# Design review of a minibinder against a Staphylococcaceae ABC transporter substrate-binding protein

A lone tryptophan marked the site on this Staphylococcaceae ABC transporter substrate-binding protein, alongside a nonpolar helix face and several loops. The binder was a helical miniprotein of 78 residues. All structures and binding effects described here came from prediction, and none from laboratory tests.

Target sequence: MNSDYKEVTKELGSIVNEQDKADKWVKDWEEKLEQDKKDLGNKVDGKTITVIQSSPKGLMAFGKSLGRGTEIIYDGYGMSMPEKLDKKIKNEYSMPISEEELTEYTGDYIILATMGETPQFTKTNNWKNLKAVKEGHVITLDASNTAYNDPISLEKQREIILKQLKDMKRF

Starting binder: MSEAELRARLERKIRELIALIMRKEGISYERAFLEISHIVARQLHGVKEFPGLDPEIVREMREVYRELRELRRAEARR

Predicted starting complex, target first:
């Protein structure tokens, strides 16, 4: 999935004759993410991550460019989806999944975006037995304010994700 | 309409919207520009509602999005 928010910024910059400034914003953002990647090192290098959201309508897995940290951990930090999820979701922005599929679709890390309350499926043995959960590799986000990829939301997402990754005792 | 005419029309729309956002939200030119580009990106993801955003800004954002898609289609035919 392309990182279309950067492309839109450049495209509109060209239209209003501000291409140099638009390019600079994109470059500065990419450099910030590259520095995070270096700082994180083996915590993210070669690791998989799955982004899911829980809602009253069910559980969703997310593609590589629909907020909730996806632009940061995939494009920015170079993390990968687990292979079975990657093949299933392909270029979709998101897809519904079942709780039974979590073992198949999760790996080293999980971003869990919630609507505020702890979801009931996180109390099940199925959830607790996931590798990422047992290793303490779950990043939590508030779905209500991390769904978007505007610069303010992206910076906030970056800060939250980076802090949680740095606070993890094991990688 | 030619690609050049579509581009010029869109430029004017964006500049007018920047001014509108600067006036209504009291933010800089650069911040208004980035707000527009990122709202357009959300519209490309199918986001249709922007609660908390001024209704006049939302209306103008929908026009910008429509015109951008028209320009992209013209460019794809080249």
């Amino acid at each position: 999935m392309n990182s279309d928010y950067k492309e839109v910024t450049k495209e509109l910059g060209s239209i209003v004759n501000e291409q140099d400034k638009a390019d600079k914003w994109v470059k500065d953002w990419e450099e910030k993410l590259e520095q995070d990647k270096k700082d994180l090192g083996n915590k993210v290098d070669g690791k998989t991550i799955t982004v899911i959201q829980s809602s009253p309508k069910g559980l969703m897995a997310f593609g590589k460019s629909l907020g909730r940290g996806t632009e940061i951990i995939y494009d920015g930090y170079g993390m990968s989806m687990p292979e079975k999820l990657d093949k299933k979701i392909k270029n979709e922005y998101s897809m519904p999944i079942s709780e039974e599929e979590l073992t198949e679709y999760t790996g080293d890390y999980i971003i869990l975006a919630t609507m505020g309350e702890t979801p009931q499926f996180t109390k099940t043995n199925n959830w607790k037995n996931l590798k990422a959960v047992k290793e303490g590799h779950v990043i939590t986000l508030d779905a209500s304010n991390t769904a978007y990829n505007d610069p303010i939301s992206l910076e906030k997402q970056r800060e939250i994700i980076l802090k949680q990754l740095k606070d993890m005792k094991r990688f | 309409m030619s690609e050049a005419e579509l581009r010029a029309r869109l430029e004017r729309k964006i500049r007018e919207l920047i001014a509108l956002i600067m006036r209504k939200e009291g933010i800089s030119y650069e911040r208004a520009f980035l707000e527009i580009s990122h709202i357009v990106a959300r519209q490309l993801h199918g986001v249709k509602e922007f609660p908390g955003l001024d209704p006049e800004i939302v209306r103008e954002m929908r026009e910008v999005y429509r015109e951008l898609r028209e320009l992209r289609r013209a460019e794809a035919r080249r």

Swapped residues always belong to the binder, and the residues they touched belong to the target.

1. The first candidate combined M22A and H45N. Met22, in helix 1, had no stable partner, while His45, in helix 2, hydrogen-bonded to Asp4 and the Ser65 backbone and touched Leu66 and Tyr93. Per the model, the pair probably lowered affinity greatly, and it was dropped. The binder could not be placed reliably, leaving no contacts to explain why.

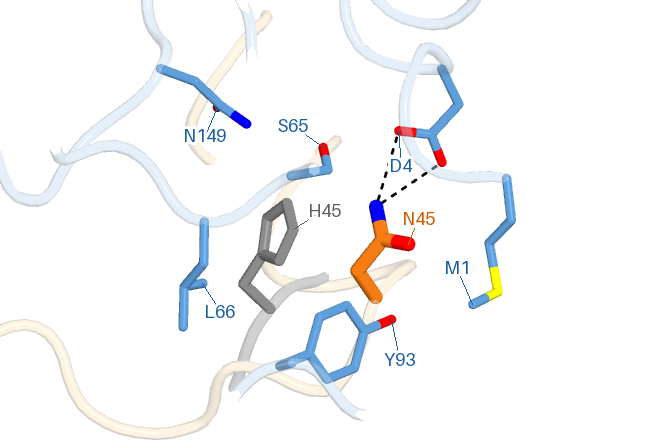
H45N, with the old side chain gray, the new one orange, and target residues including Asp4, Ser65 and Tyr93 blue. Throughout, dashed lines are the polar contacts of just the one model drawn; the discussion ignores those that don't recur across predictions.

2. R7Y replaced a helix 1 arginine that hydrogen-bonded to Ser14 and lay against Ile15. The predicted outcome was essentially unchanged affinity, so arginine stayed. Tyrosine kept both contacts and added hydrogen bonds to both residues' backbones, apparently without net benefit.

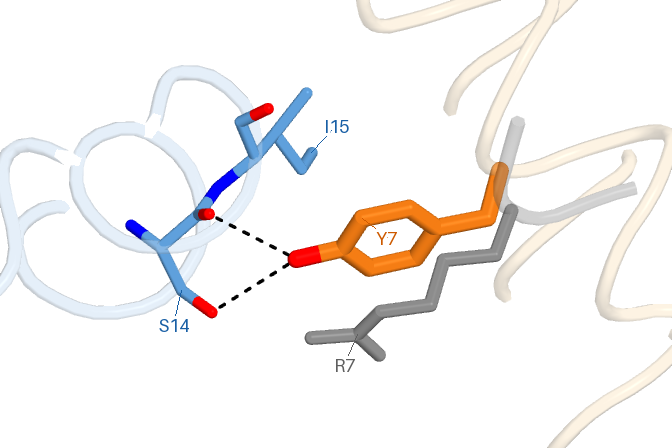
R7Y beside target Ser14 and Ile15.

3. R31Y and H38S changed helix 2, where Arg31 touched Ile152 and His38 nestled among Tyr5, Trp25, Asp150 and Pro151. This candidate's modelled affinity probably sank below the starting design's, and it was set aside. Tyr31 found no lasting partner, and Ser38 reached only Asp150, with a hydrogen bond. Lost aromatic packing was a plausible cause, though neither swap was isolated.

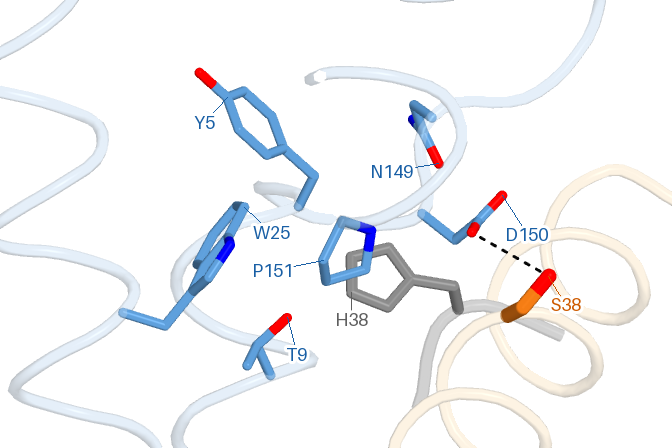
H38S among target Tyr5, Trp25, Asp150 and Pro151.

4. L10V shortened a helix 1 residue resting on Ile15. What it produced in the model was weaker binding, so leucine remained. Valine still touched Ile15, and the contacts offered no clear explanation; its shorter reach or lower helix propensity may have mattered.

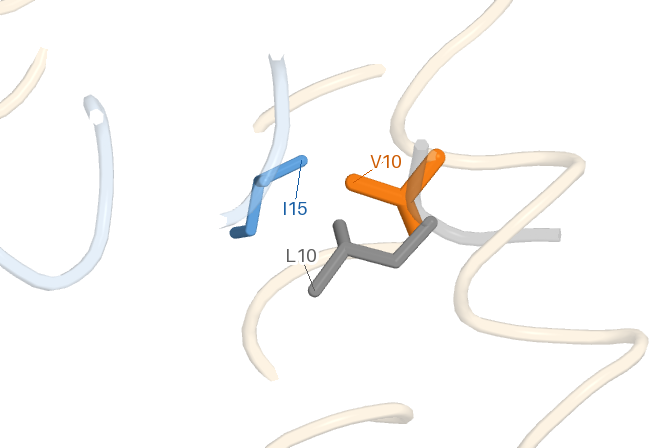
L10V next to target Ile15.

5. F33Y and L34A altered neighbours in helix 2. Phe33 sat against Leu12, Gly13, Val16 and Ala22, and Leu34 against Trp25 and Pro151. According to the model, the pair probably reduced affinity, and neither was kept. The binder shifted, with Tyr33 retaining only Leu12 and Ala34 meeting Asp150. A hydroxyl in a nonpolar pocket, lost bulk next door, or both could have been responsible.

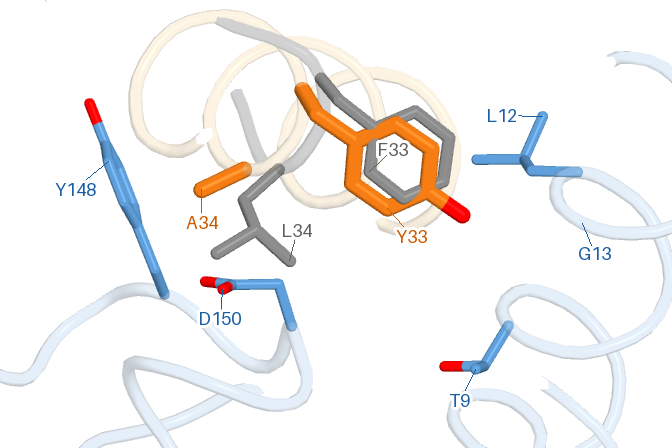
F33Y and L34A near target Leu12, Gly13 and Asp150, with the old binder overlaid on the new pose.

6. R7A removed the side chain that engaged Ser14 and Ile15. The prediction was little change in affinity, and the swap was not adopted. Alanine only grazed Ile15. Together with the tyrosine result, this suggested that hydrogen bonds from position 7 contributed little.

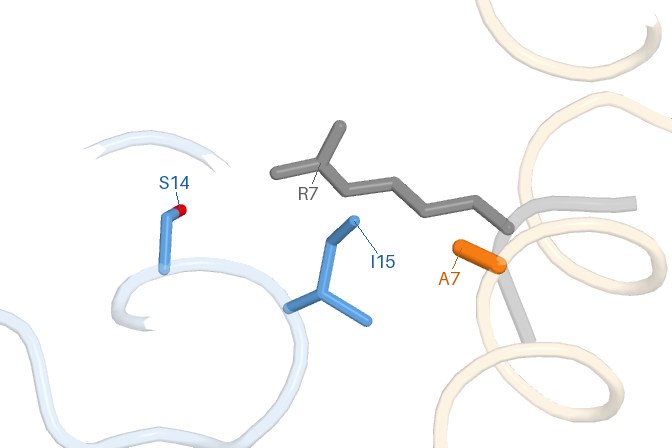
R7A beside target Ser14 and Ile15.

7. L34N put an amide where leucine had met Trp25 and Pro151. Computed affinity probably stayed level with the starting design, which remained the best design so far. Asn34 still touched Trp25. This tolerance cast suspicion on F33Y in candidate 5, although alanine at 34 was never tested alone.

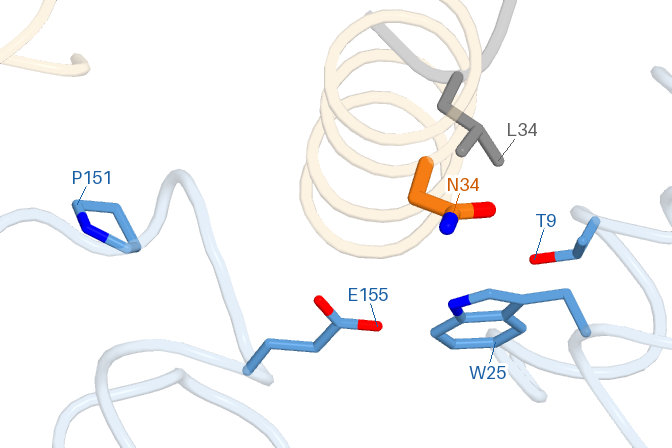
L34N near target Trp25 and Pro151.

8. E11W and R15P changed helix 1, where Glu11 lay against Ile15 and Val16, and Arg15 touched Val16 and hydrogen-bonded to its backbone. What they produced was much weaker predicted binding, and both were discarded. No reliable arrangement of the complex emerged. Proline may have disrupted the helix, but the bulky tryptophan could also have interfered.

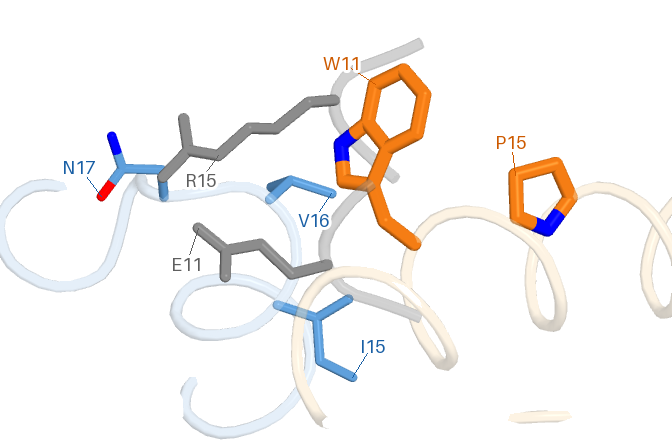
E11W and R15P with target Ile15, Val16 and Asn17.

9. H45N alone replaced the histidine that contacted Asp4, Ser65, Leu66 and Tyr93. Per the model, it probably boosted affinity, and this became the best design so far. Asn45 hydrogen-bonded to the Ser3 backbone, and binder Arg42 gained a salt bridge with target Glu71. The compact amide seemed to suit the target's N-terminal segment, implicating M22A, alone or in combination, in candidate 1.

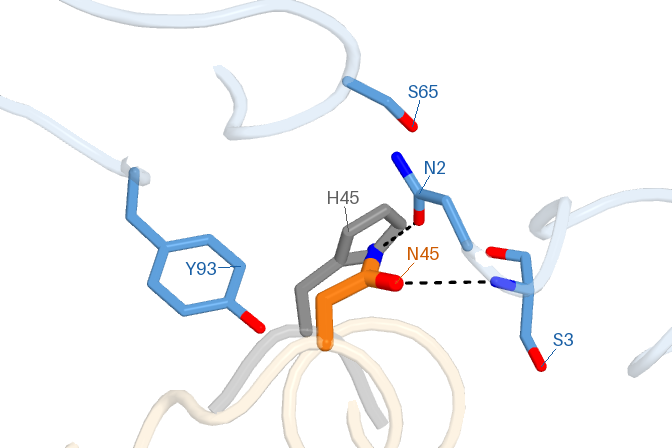
H45N near target Asn2, Ser3, Ser65 and Tyr93, with the old binder overlaid on the new pose.

10. S37A and R42L replaced polar residues in helix 2. Ser37 hydrogen-bonded to Thr9, while Arg42 paired with Glu71 and touched Tyr148. The predicted outcome was a gain of affinity, and both were carried forward. Ala37 stayed against Thr9 and Leu42 met Leu66. Binder His38 left Trp25 and bonded to Glu71, while binder Asn45 added a bond to the Ser65 backbone. Nonpolar packing may have outweighed the lost polar pairings, but the credit could not be divided.

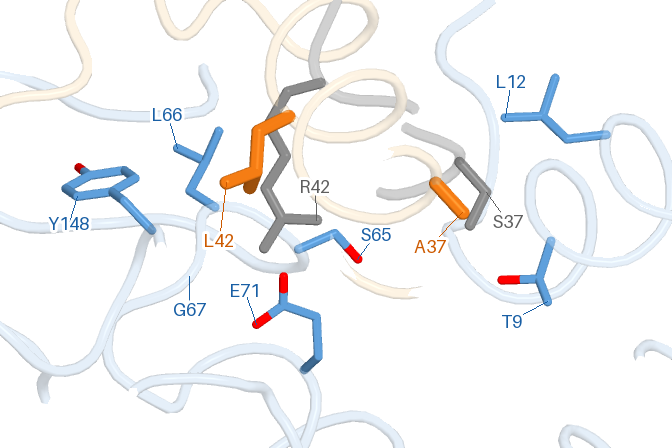
S37A and R42L among target Thr9, Leu66, Glu71 and Tyr148.

11. R31N and H38L replaced an arginine now salt-bridged to Asp150 and a histidine that bonded to Glu71 and touched Leu154. Modelled affinity probably fell below the best design so far, and the pair was dropped. Asn31 only brushed Glu155, while Leu38 lay against Tyr5, Glu71 and Leu154. Covering a carboxylate without offering a hydrogen bond may have been costly.

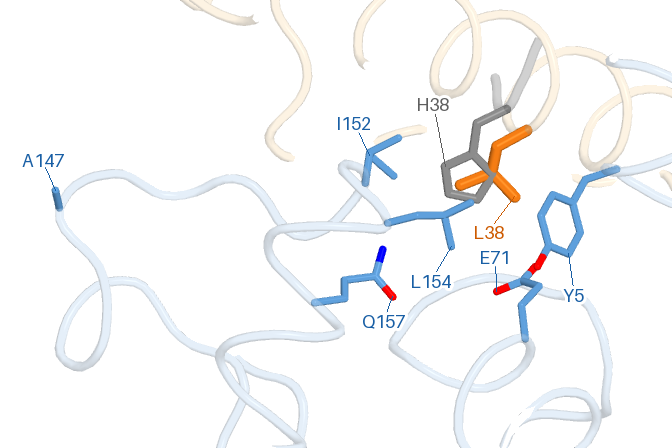
H38L near target Tyr5, Glu71 and Leu154.

12. R31N was next paired with I36V, again removing the Asp150 salt bridge and trimming a helix 2 isoleucine that scarcely reached Leu12. What this produced was tighter predicted binding, and both swaps were kept. Asn31 settled against Pro151, while Val36 remained marginal. Binder Tyr29, Phe33 and Leu34 gained contacts with target Glu18, Ala22 and Pro151 respectively, although binder His38 lost its Glu71 bond. The helix may have seated better. Neither swap was isolated, but the contrast pointed to H38L as candidate 11's liability.

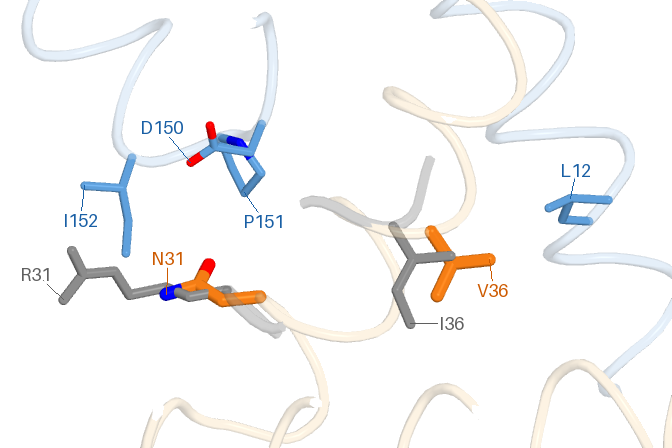
R31N and I36V with target Leu12, Asp150 and Pro151.

13. N31Y and N45D replaced two amides. Asn31 touched Pro151, while Asn45 touched Asn2 and Ser3 and bonded to the Ser3 and Ser65 backbones. By the model's estimate, the pair probably lowered affinity, so both asparagines stayed. Tyr31 reached Pro151 and Ile152, but Asp45 made only glancing contact. A likely reason was that aspartate cannot donate hydrogen bonds to backbone carbonyls, though the tyrosine may have contributed.

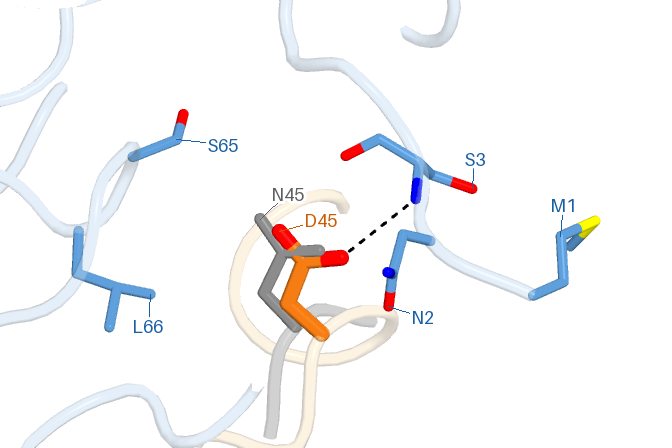
N45D beside target Asn2, Ser3 and Ser65.

14. L44A cut back a helix 2 leucine lying against Ser3. The predicted outcome was a loss of affinity, and leucine was retained. Alanine hardly reached Ser3 or Tyr93, and distant contacts rearranged, with binder Tyr29 losing its bond to target Glu18. Leucine's bulk may have braced this end of the helix.

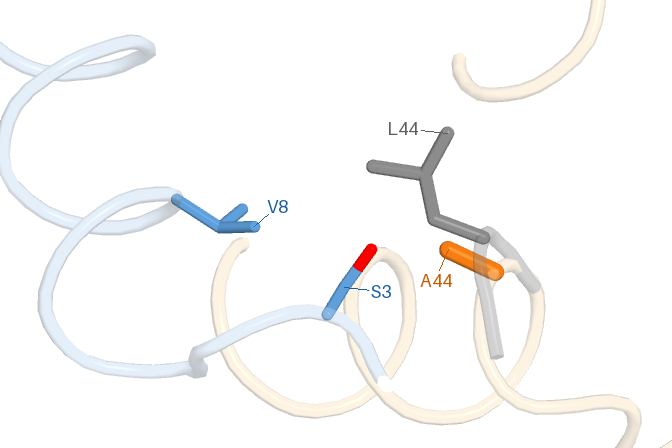
L44A near target Ser3 and Val8.

15. L10S and L42M replaced two leucines, the first touching Ile15 and the second Leu66, Tyr148 and Asn149. Computed affinity probably sank far below the best design so far, and neither swap was kept. Ser10 all but lost Ile15, and Met42 lost Tyr148. Given the L10V result, position 10 was the likelier cause, though methionine was not tested separately.

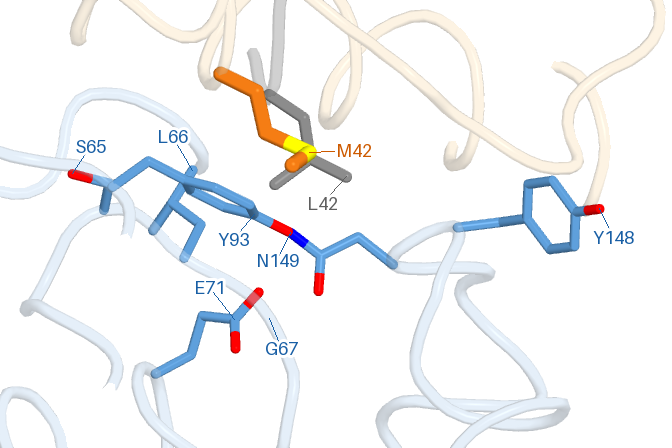
L42M among target Leu66, Tyr148 and Asn149.

The best design overall was candidate 12, carrying R31N, I36V, S37A, R42L and H45N. Its interface was modelled with confidence, and its predicted binding was far better than the starting design's.

Final binder: MSEAELRARLERKIRELIALIMRKEGISYENAFLEVAHIVALQLNGVKEFPGLDPEIVREMREVYRELRELRRAEARR

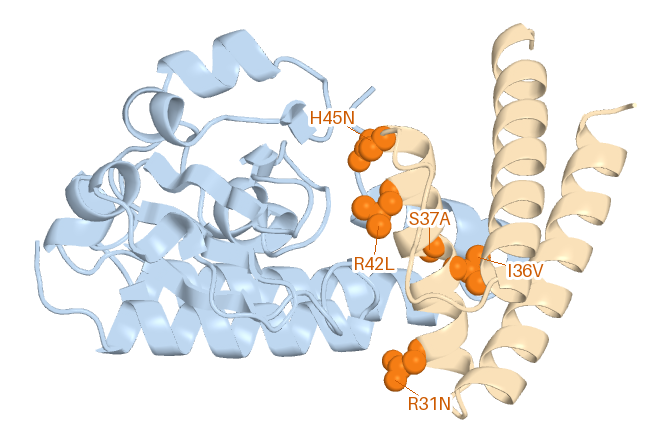
The final complex, with the target pale blue, the binder pale orange and side chains that differ from the start as orange spheres.

The predictions favored a binder that covered target Leu12, Ile15 and Val16 with nonpolar side chains, particularly leucine at binder position 10 and probably phenylalanine at 33. They also favored histidine at 38, offering a ring and hydrogen bonds near target Trp25, leucine at 44, and asparagine at 45 to engage the target's exposed backbone. Alanine at 37 with leucine at 42, and asparagine at 31 with valine at 36, were supported only as pairs. Position 7 was permissive, and 34 accepted asparagine. The predictions argued against shrinking binder Leu10 or Leu44. On the less certain evidence of paired swaps, they also discouraged replacing binder Met22 or His38, or placing tryptophan at 11, proline at 15, tyrosine at 31 or 33, or aspartate at 45.